Biochemist: The target is a Paenibacillus dehydrogenase, possibly just one domain of it: MKHSQPLPTARGIRRACSKELYRARKKLGGYIAADLVAKADELYYKKVLLNLPYIVENRSNRKLLADWFDANVCGDIAELWNVEPEALAKAFRDAFGG

The starting design is a 72-residue minibinder: MSEKLKELLEKLKNEKDQDAKDDLLDEIIKAGGDISLLQEALKESPDDIKDSSKSWDEVMKLFIKFIEEKNQ

This is the structural model for those sequences.
């Protein structure tokens, strides 16, 4: 059973956040400057750490985690990247599998 | 506070490489720096820091302070 798994490391969380946004960025298309990519990675990482018990408890429920990203993260990154929030949300769900 | 934890905190304060920072953070948590103190530091940081793309510097300062207070 997966819902009693050990907590991820800080390094692992940061790597996962960066990889998930990379995959979403590839689905989204276009060009995003490297410093804006790094800033989004930091923003996402902070939000995951703030909500870590929720994320870990639900790590097998990709739809629920994509809903959480949409509600809590997507708008800020879309503003940072100057893209439509709905386009980013769709790209994230397609890449993440939620 | 242990000498190992003191050493790790000083290294974190001065580290610029992100991979090394992440490894130091994990080592600090193992040495007695509870991850809940990092979450507390995030919650007590100004909204423009904790909810934005801005630097972690203030969060790390609070995190270190909380570790030092807990391990007096």
């Amino acid at each position: 059973m997966k819902h009693s798994q050990p907590l991820p490391t800080a390094r692992g969380i940061r790597r996962a956040c960066s990889k998930e946004l990379y995959r979403a960025r590839k689905k989204l298309g276009g060009y995003i400057a490297a410093d804006l990519v790094a800033k989004a990675d930091e923003l996402y990482y902070k939000k995951v750490l703030l909500n870590l018990p929720y994320i870990v408890e639900n790590r097998s429920n990709r739809k629920l985690l994509a809903d959480w990203f949409d509600a809590n993260v997507c708008g800020d990154i879309a503003e940072l990247w100057n893209v439509e929030p709905e386009a980013l949300a769709k790209a994230f769900r397609d890449a993440f599998g939620g | 506070m242990s000498e190992k934890l003191k050493e790790l905190l000083e290294k974190l304060k001065n580290e610029k490489d992100q991979d090394a920072k992440d490894d130091l953070l994990d080592e600090i948590i193992k040495a007695g720096g509870d991850i809940s103190l990092l979450q507390e530091a995030l919650k007590e940081s100004p909204d423009d820091i904790k909810d934005s793309s801005k630097s972690w510097d203030e969060v790390m300062k609070l995190f270190i302070k909380f570790i030092e207070e807990k391990n007096q």

Where do they meet?

Structural biologist: The binder's second helix sets acidic side chains against the target's Arg11, Arg14 and Arg15. Its third and fourth helices meet a target helix bearing Tyr45, Lys46, Leu49 and Leu50. All the structures and outcomes here come from prediction, and none is measured.

Biochemist: The binder's Leu42 rests on the target's Lys46, Leu49 and Leu50. What does leucine 42 to asparagine do?

Structural biologist: It makes a poorer predicted binder, with no reliable placement on the target. A polar amide probably suits those leucines badly.

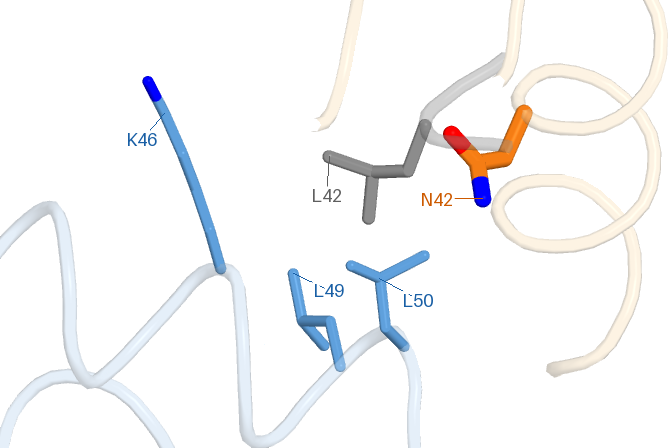
Leucine 42 to asparagine, overlaid on the earlier pose by Lys46, Leu49 and Leu50, with the old side chain gray, the new one orange and target residues blue. Each close-up shows one of several predicted models, with close polar atoms joined by dashes; a bond that most other predictions lack is treated as absent in the text.

Biochemist: And leucine 38 to tyrosine? That binder leucine only grazes the target's Leu49.

Structural biologist: It is predicted to be harmful, and the binding mode becomes uncertain. So slight a contact doesn't explain that.

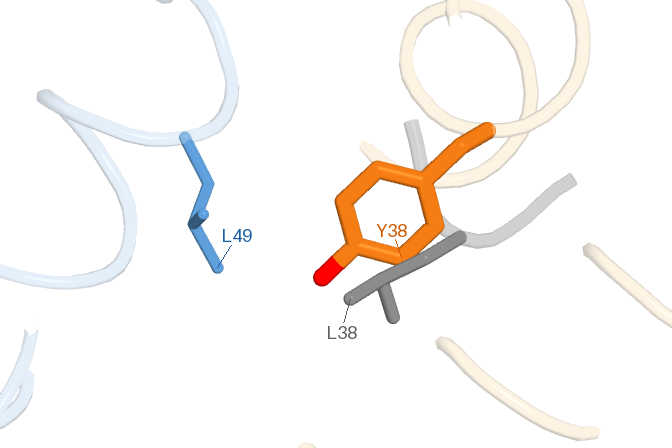
Leucine 38 to tyrosine, near the target's Leu49.

Biochemist: What about aspartate 19 to threonine with isoleucine 49 to valine? The binder's Asp19 forms a salt bridge with the target's Arg15, and its Ile49 backbone hydrogen-bonds to the target's Lys46.

Structural biologist: A predicted loss, without a dependable pose. Threonine cannot keep the salt bridge, but either change could be responsible.

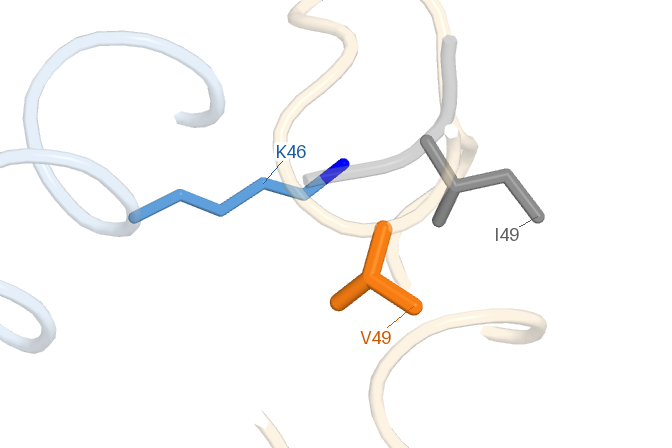
Isoleucine 49 to valine, overlaid on the earlier pose near the target's Lys46.

Biochemist: The binder's Gln18 lies against the target's Arg14. How does glutamine 18 to leucine fare?

Structural biologist: It is a far better predicted binder and becomes the working design. Leucine keeps that contact, and plausibly suits the arginine's hydrocarbon stem better. The binder's Asp22, Ile49 and Trp56 gain contacts with the target's Tyr45, Leu80 and Glu42, respectively, while its Ser52 loses a backbone hydrogen bond to the target's Lys46.

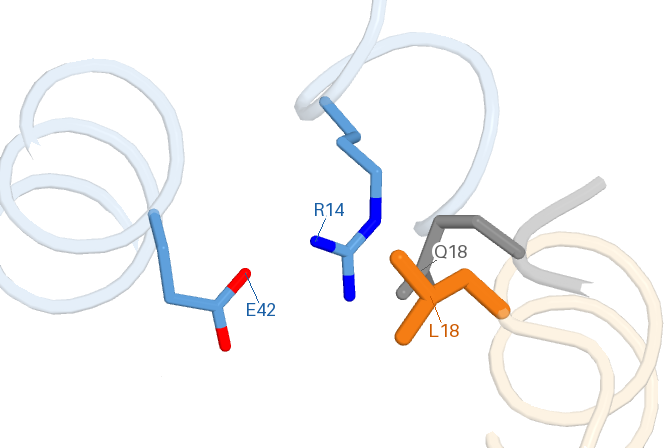
Glutamine 18 to leucine, with the target's Arg14 and Glu42.

Biochemist: Suppose we take leucine 42 to isoleucine, where the binder meets the target's Lys46, Leu49 and Leu50.

Structural biologist: That is predicted to stabilize the complex, and it carries forward. Isoleucine touches the same residues, perhaps fitting more snugly because it branches nearer the backbone. The binder's Asp19 also recovers its salt bridge to the target's Arg15.

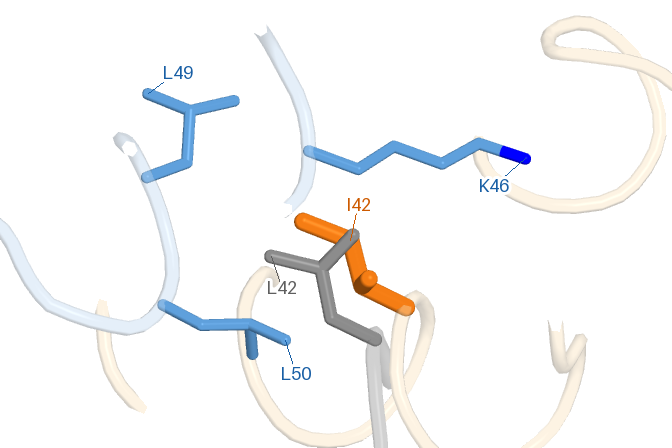
Leucine 42 to isoleucine, against the target's Lys46, Leu49 and Leu50.

Biochemist: And serine 36 to glutamate, at a binder position with no steady target contact?

Structural biologist: A large predicted loss, leaving no convincing pose. The contacts offer no explanation.

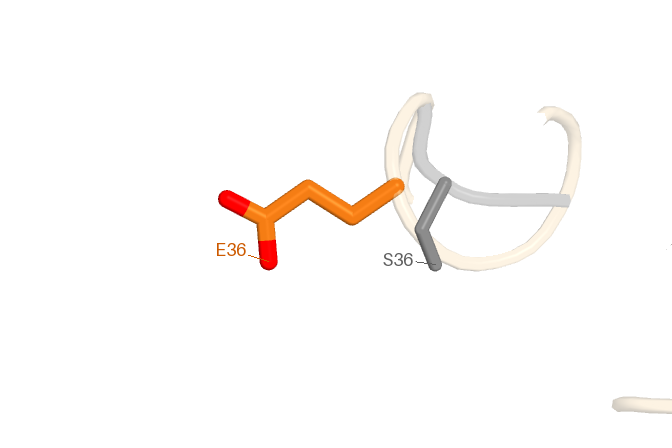
Serine 36 to glutamate, overlaid on the earlier pose, with no target residue close enough to show.

Biochemist: The binder's Ile42 now covers the target's Lys46, Leu49 and Leu50. What happens with isoleucine 42 to tyrosine?

Structural biologist: It is predicted to destabilize the complex greatly. The pose shifts, and tyrosine keeps only Leu50. The binder's Leu38 settles onto the target's Leu49, but its Gln39, Lys43 and Ile49 all lose contacts. The ring is probably too bulky for this spot.

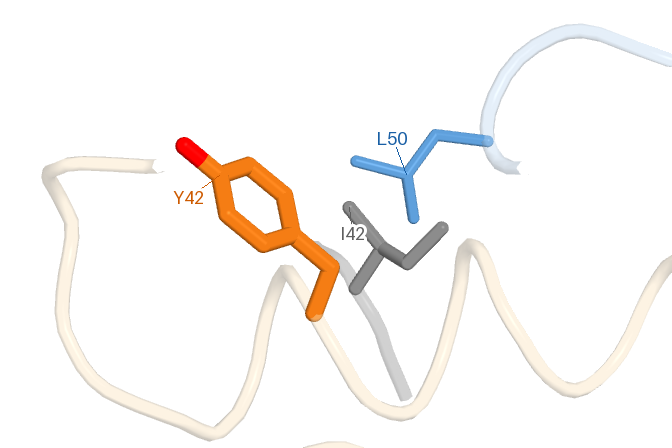
Isoleucine 42 to tyrosine by the target's Leu50, with the old binder overlaid on the new pose.

Biochemist: Consider isoleucine 35 to tyrosine with isoleucine 42 to tryptophan. The binder's Ile35 brushes the target's Leu52, and its Ile42 sits on that same patch.

Structural biologist: The variant is a much poorer predicted binder. Tyrosine hydrogen-bonds to the target's Leu49 backbone and touches its Pro53, while tryptophan keeps Lys46 and Leu50 but misses Leu49. The binder's Gln39 moves its hydrogen bond from the target's Leu49 backbone to that of Leu50, and its Asp19 and Lys43 lose contacts. Added bulk may displace the helix, though neither change is isolated.

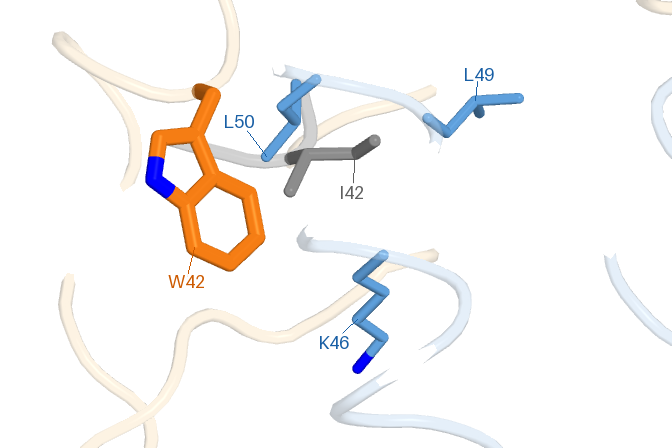
Isoleucine 42 to tryptophan, with the target's Lys46, Leu49 and Leu50.

Biochemist: What about leucine 38 to valine, at the binder's light contact with the target's Leu49?

Structural biologist: It is predicted to be very harmful, with no settled pose. Since larger and smaller replacements both fare badly, leucine's shape may help support the binder's own helices.

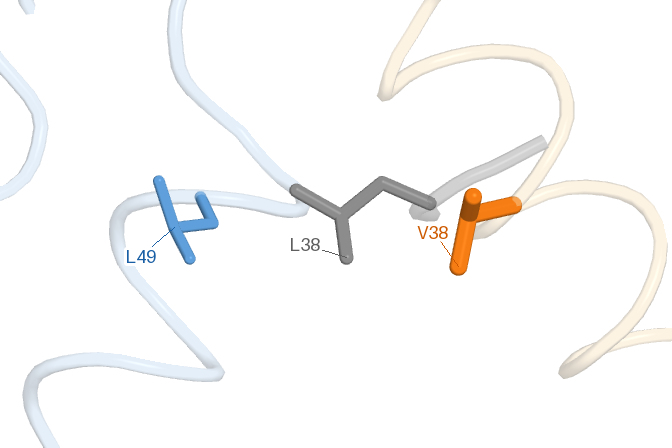
Leucine 38 to valine, overlaid on the earlier pose near the target's Leu49.

Biochemist: And leucine 38 to isoleucine with isoleucine 42 to threonine? The first position skims the target's Leu49, and the second contacts its Lys46, Leu49 and Leu50.

Structural biologist: A large predicted loss, again without a trustworthy placement. Threonine brings a hydroxyl to a greasy patch, but position 38 is sensitive too, so the blame cannot be assigned.

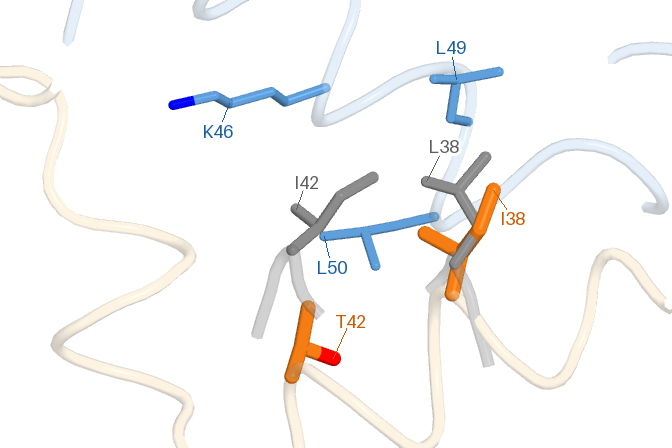
Isoleucine 42 to threonine and leucine 38 to isoleucine, overlaid on the earlier pose by the target's Lys46, Leu49 and Leu50.

Biochemist: Take aspartate 22 to tyrosine with glutamine 39 to phenylalanine. The binder's Asp22 touches the target's Ala10 and Arg11, pairs with Arg14 and hydrogen-bonds to Tyr45. The binder's Gln39 hydrogen-bonds to the target's Leu49 backbone and leans on Leu50.

Structural biologist: Together they make a far poorer predicted binder, with no clear binding mode. Tyrosine lacks the charge and phenylalanine the hydrogen-bond donor, and either could matter.

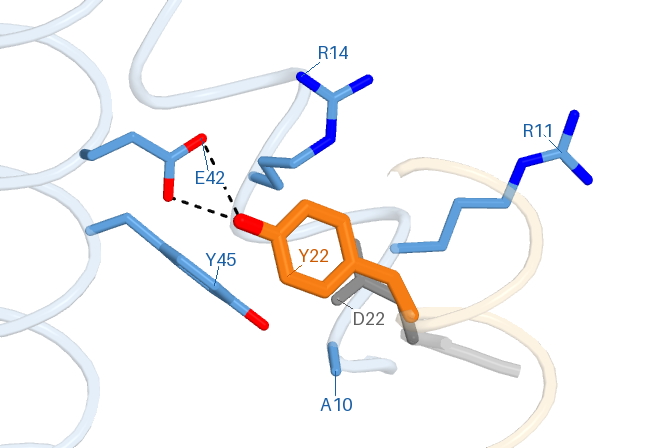
Aspartate 22 to tyrosine, among the target's Ala10, Arg11, Arg14, Glu42 and Tyr45.

Biochemist: What of isoleucine 42 to aspartate, facing the target's Lys46, Leu49 and Leu50?

Structural biologist: It is predicted to destabilize the complex severely. Aspartate touches only Leu50 and forms no salt bridge with Lys46. The binder's Leu38 and the hydrogen bond from its Gln39 shift to the target's Leu50, and its Asp19 loses the target's Arg15. Burying a charge against leucines is probably costly.

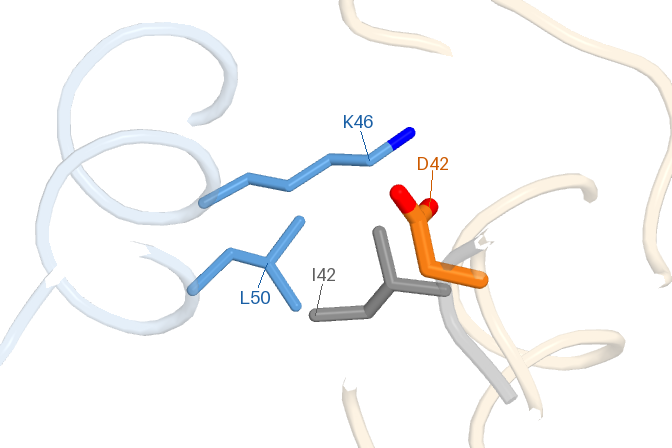
Isoleucine 42 to aspartate by the target's Lys46 and Leu50, with the old binder overlaid on the new pose.

Biochemist: The binder's Trp56 lies on the target's Glu42, Tyr45, Lys46 and Leu49. How does tryptophan 56 to phenylalanine do?

Structural biologist: It is predicted to be harmful. Phenylalanine keeps all but Leu49, and the binder's Ile42 loses the target's Lys46. The smaller ring probably fills the space less well.

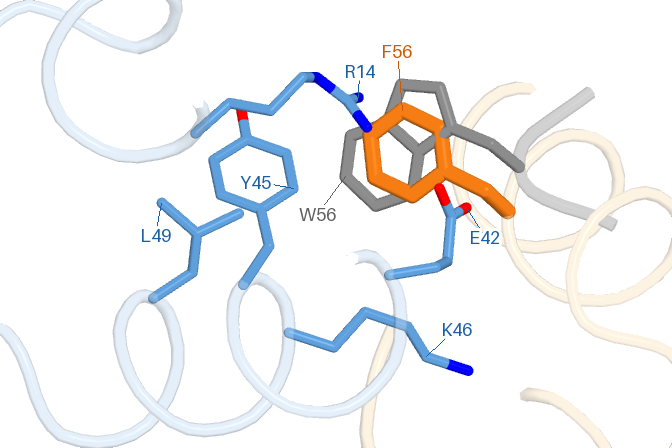
Tryptophan 56 to phenylalanine, among the target's Arg14, Glu42, Tyr45, Lys46 and Leu49.

Biochemist: And serine 52 to alanine with lysine 61 to arginine? Neither binder residue steadily touches the target in the working design.

Structural biologist: A predicted gain, so both changes are kept. Alanine nestles against the target's Ala38, Lys39 and Glu42, while the arginine makes no steady contact. The binder's Ser55 gains hydrogen bonds to the target's Lys39 and Glu42, and its Ile49 trades the target's Leu80 for a backbone hydrogen bond to that lysine. A methyl group may permit closer approach, but neither change appears alone.

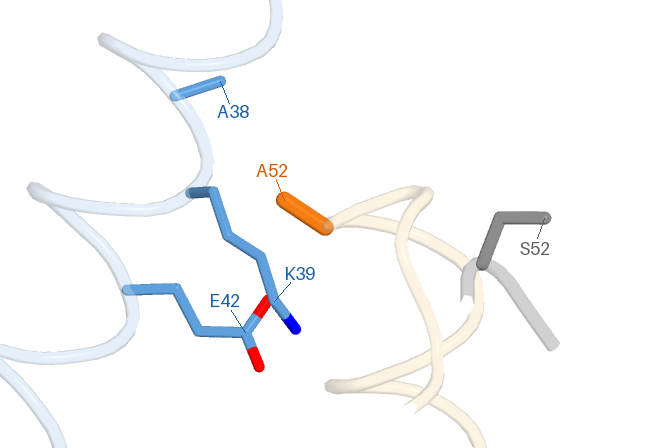
Serine 52 to alanine by the target's Ala38, Lys39 and Glu42, with the old binder overlaid on the new pose.

Biochemist: The binder's Trp56 now contacts the target's Glu42, Tyr45 and Lys46. What about tryptophan 56 to lysine?

Structural biologist: That is a much poorer predicted binder. Lysine forms a salt bridge with the target's Glu42, but gives up Tyr45 and Lys46 and comes close to the positively charged Arg14. The binder's Ala52 and Ser55 also lose contacts. One ion pair apparently cannot replace a broad ring, especially beside a like charge.

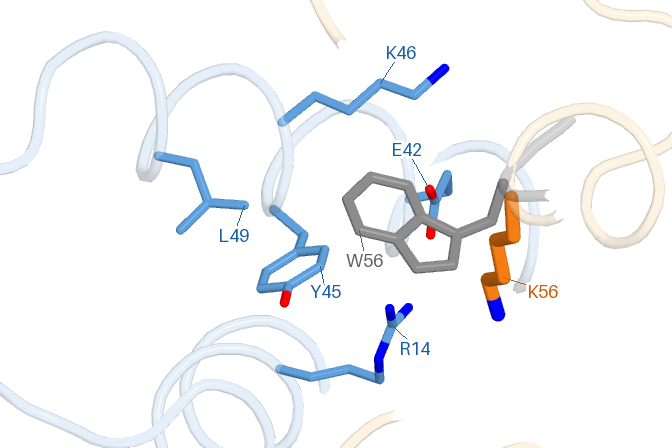
Tryptophan 56 to lysine, among the target's Arg14, Glu42, Tyr45, Lys46 and Leu49.

Biochemist: And isoleucine 35 to leucine, where the binder brushes the target's Leu52?

Structural biologist: It is predicted to be harmless but no real help, so the working design stands. Leucine makes the same glancing contact, which likely explains the similar result.

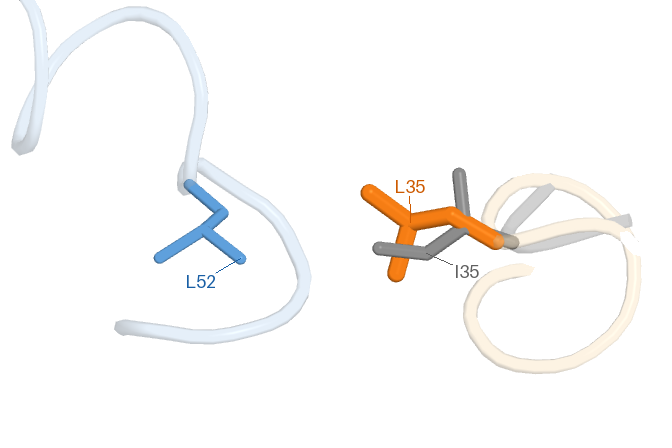
Isoleucine 35 to leucine, near the target's Leu52.

Biochemist: Which design is best overall?

Structural biologist: The one with Leu18, Ile42, Ala52 and Arg61, a far better predicted binder than the start, with a confidently modelled interface: MSEKLKELLEKLKNEKDLDAKDDLLDEIIKAGGDISLLQEAIKESPDDIKDASKSWDEVMRLFIKFIEEKNQ

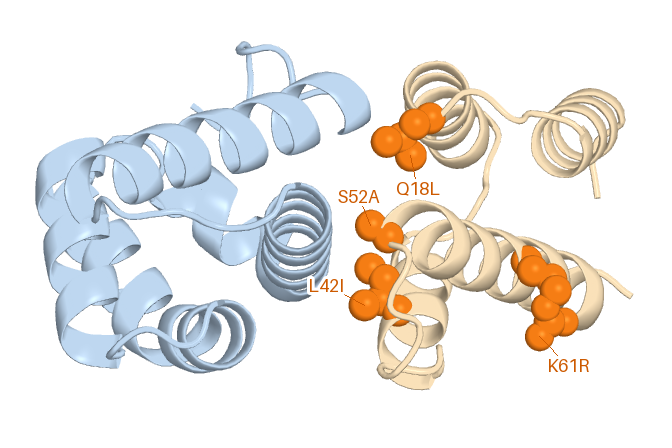
The final complex, with the target pale blue, the binder pale orange and side chains that differ from the start as orange spheres.

Biochemist: So what does this target want from a binder?

Structural biologist: The predictions favor acidic residues at binder positions 19, 22 and 23, facing the target's arginines, with Leu18 along its Arg14. The binder's Asp26 and Gln39 supply hydrogen bonds to the target's backbone.

They also favor a medium-sized aliphatic residue, preferably isoleucine, at binder position 42 over the target's Lys46, Leu49 and Leu50, and tryptophan at 56 against its Glu42, Tyr45 and Lys46. Nearby, the binder's Ala52 packs closely and its Ser55 adds hydrogen bonds, though alanine's benefit is seen only alongside Arg61.

They argue against polar, charged or aromatic residues at binder position 42, a smaller ring or lysine at 56, glutamate at 36, and replacing Leu38, even though those last two positions make little or no contact with the target.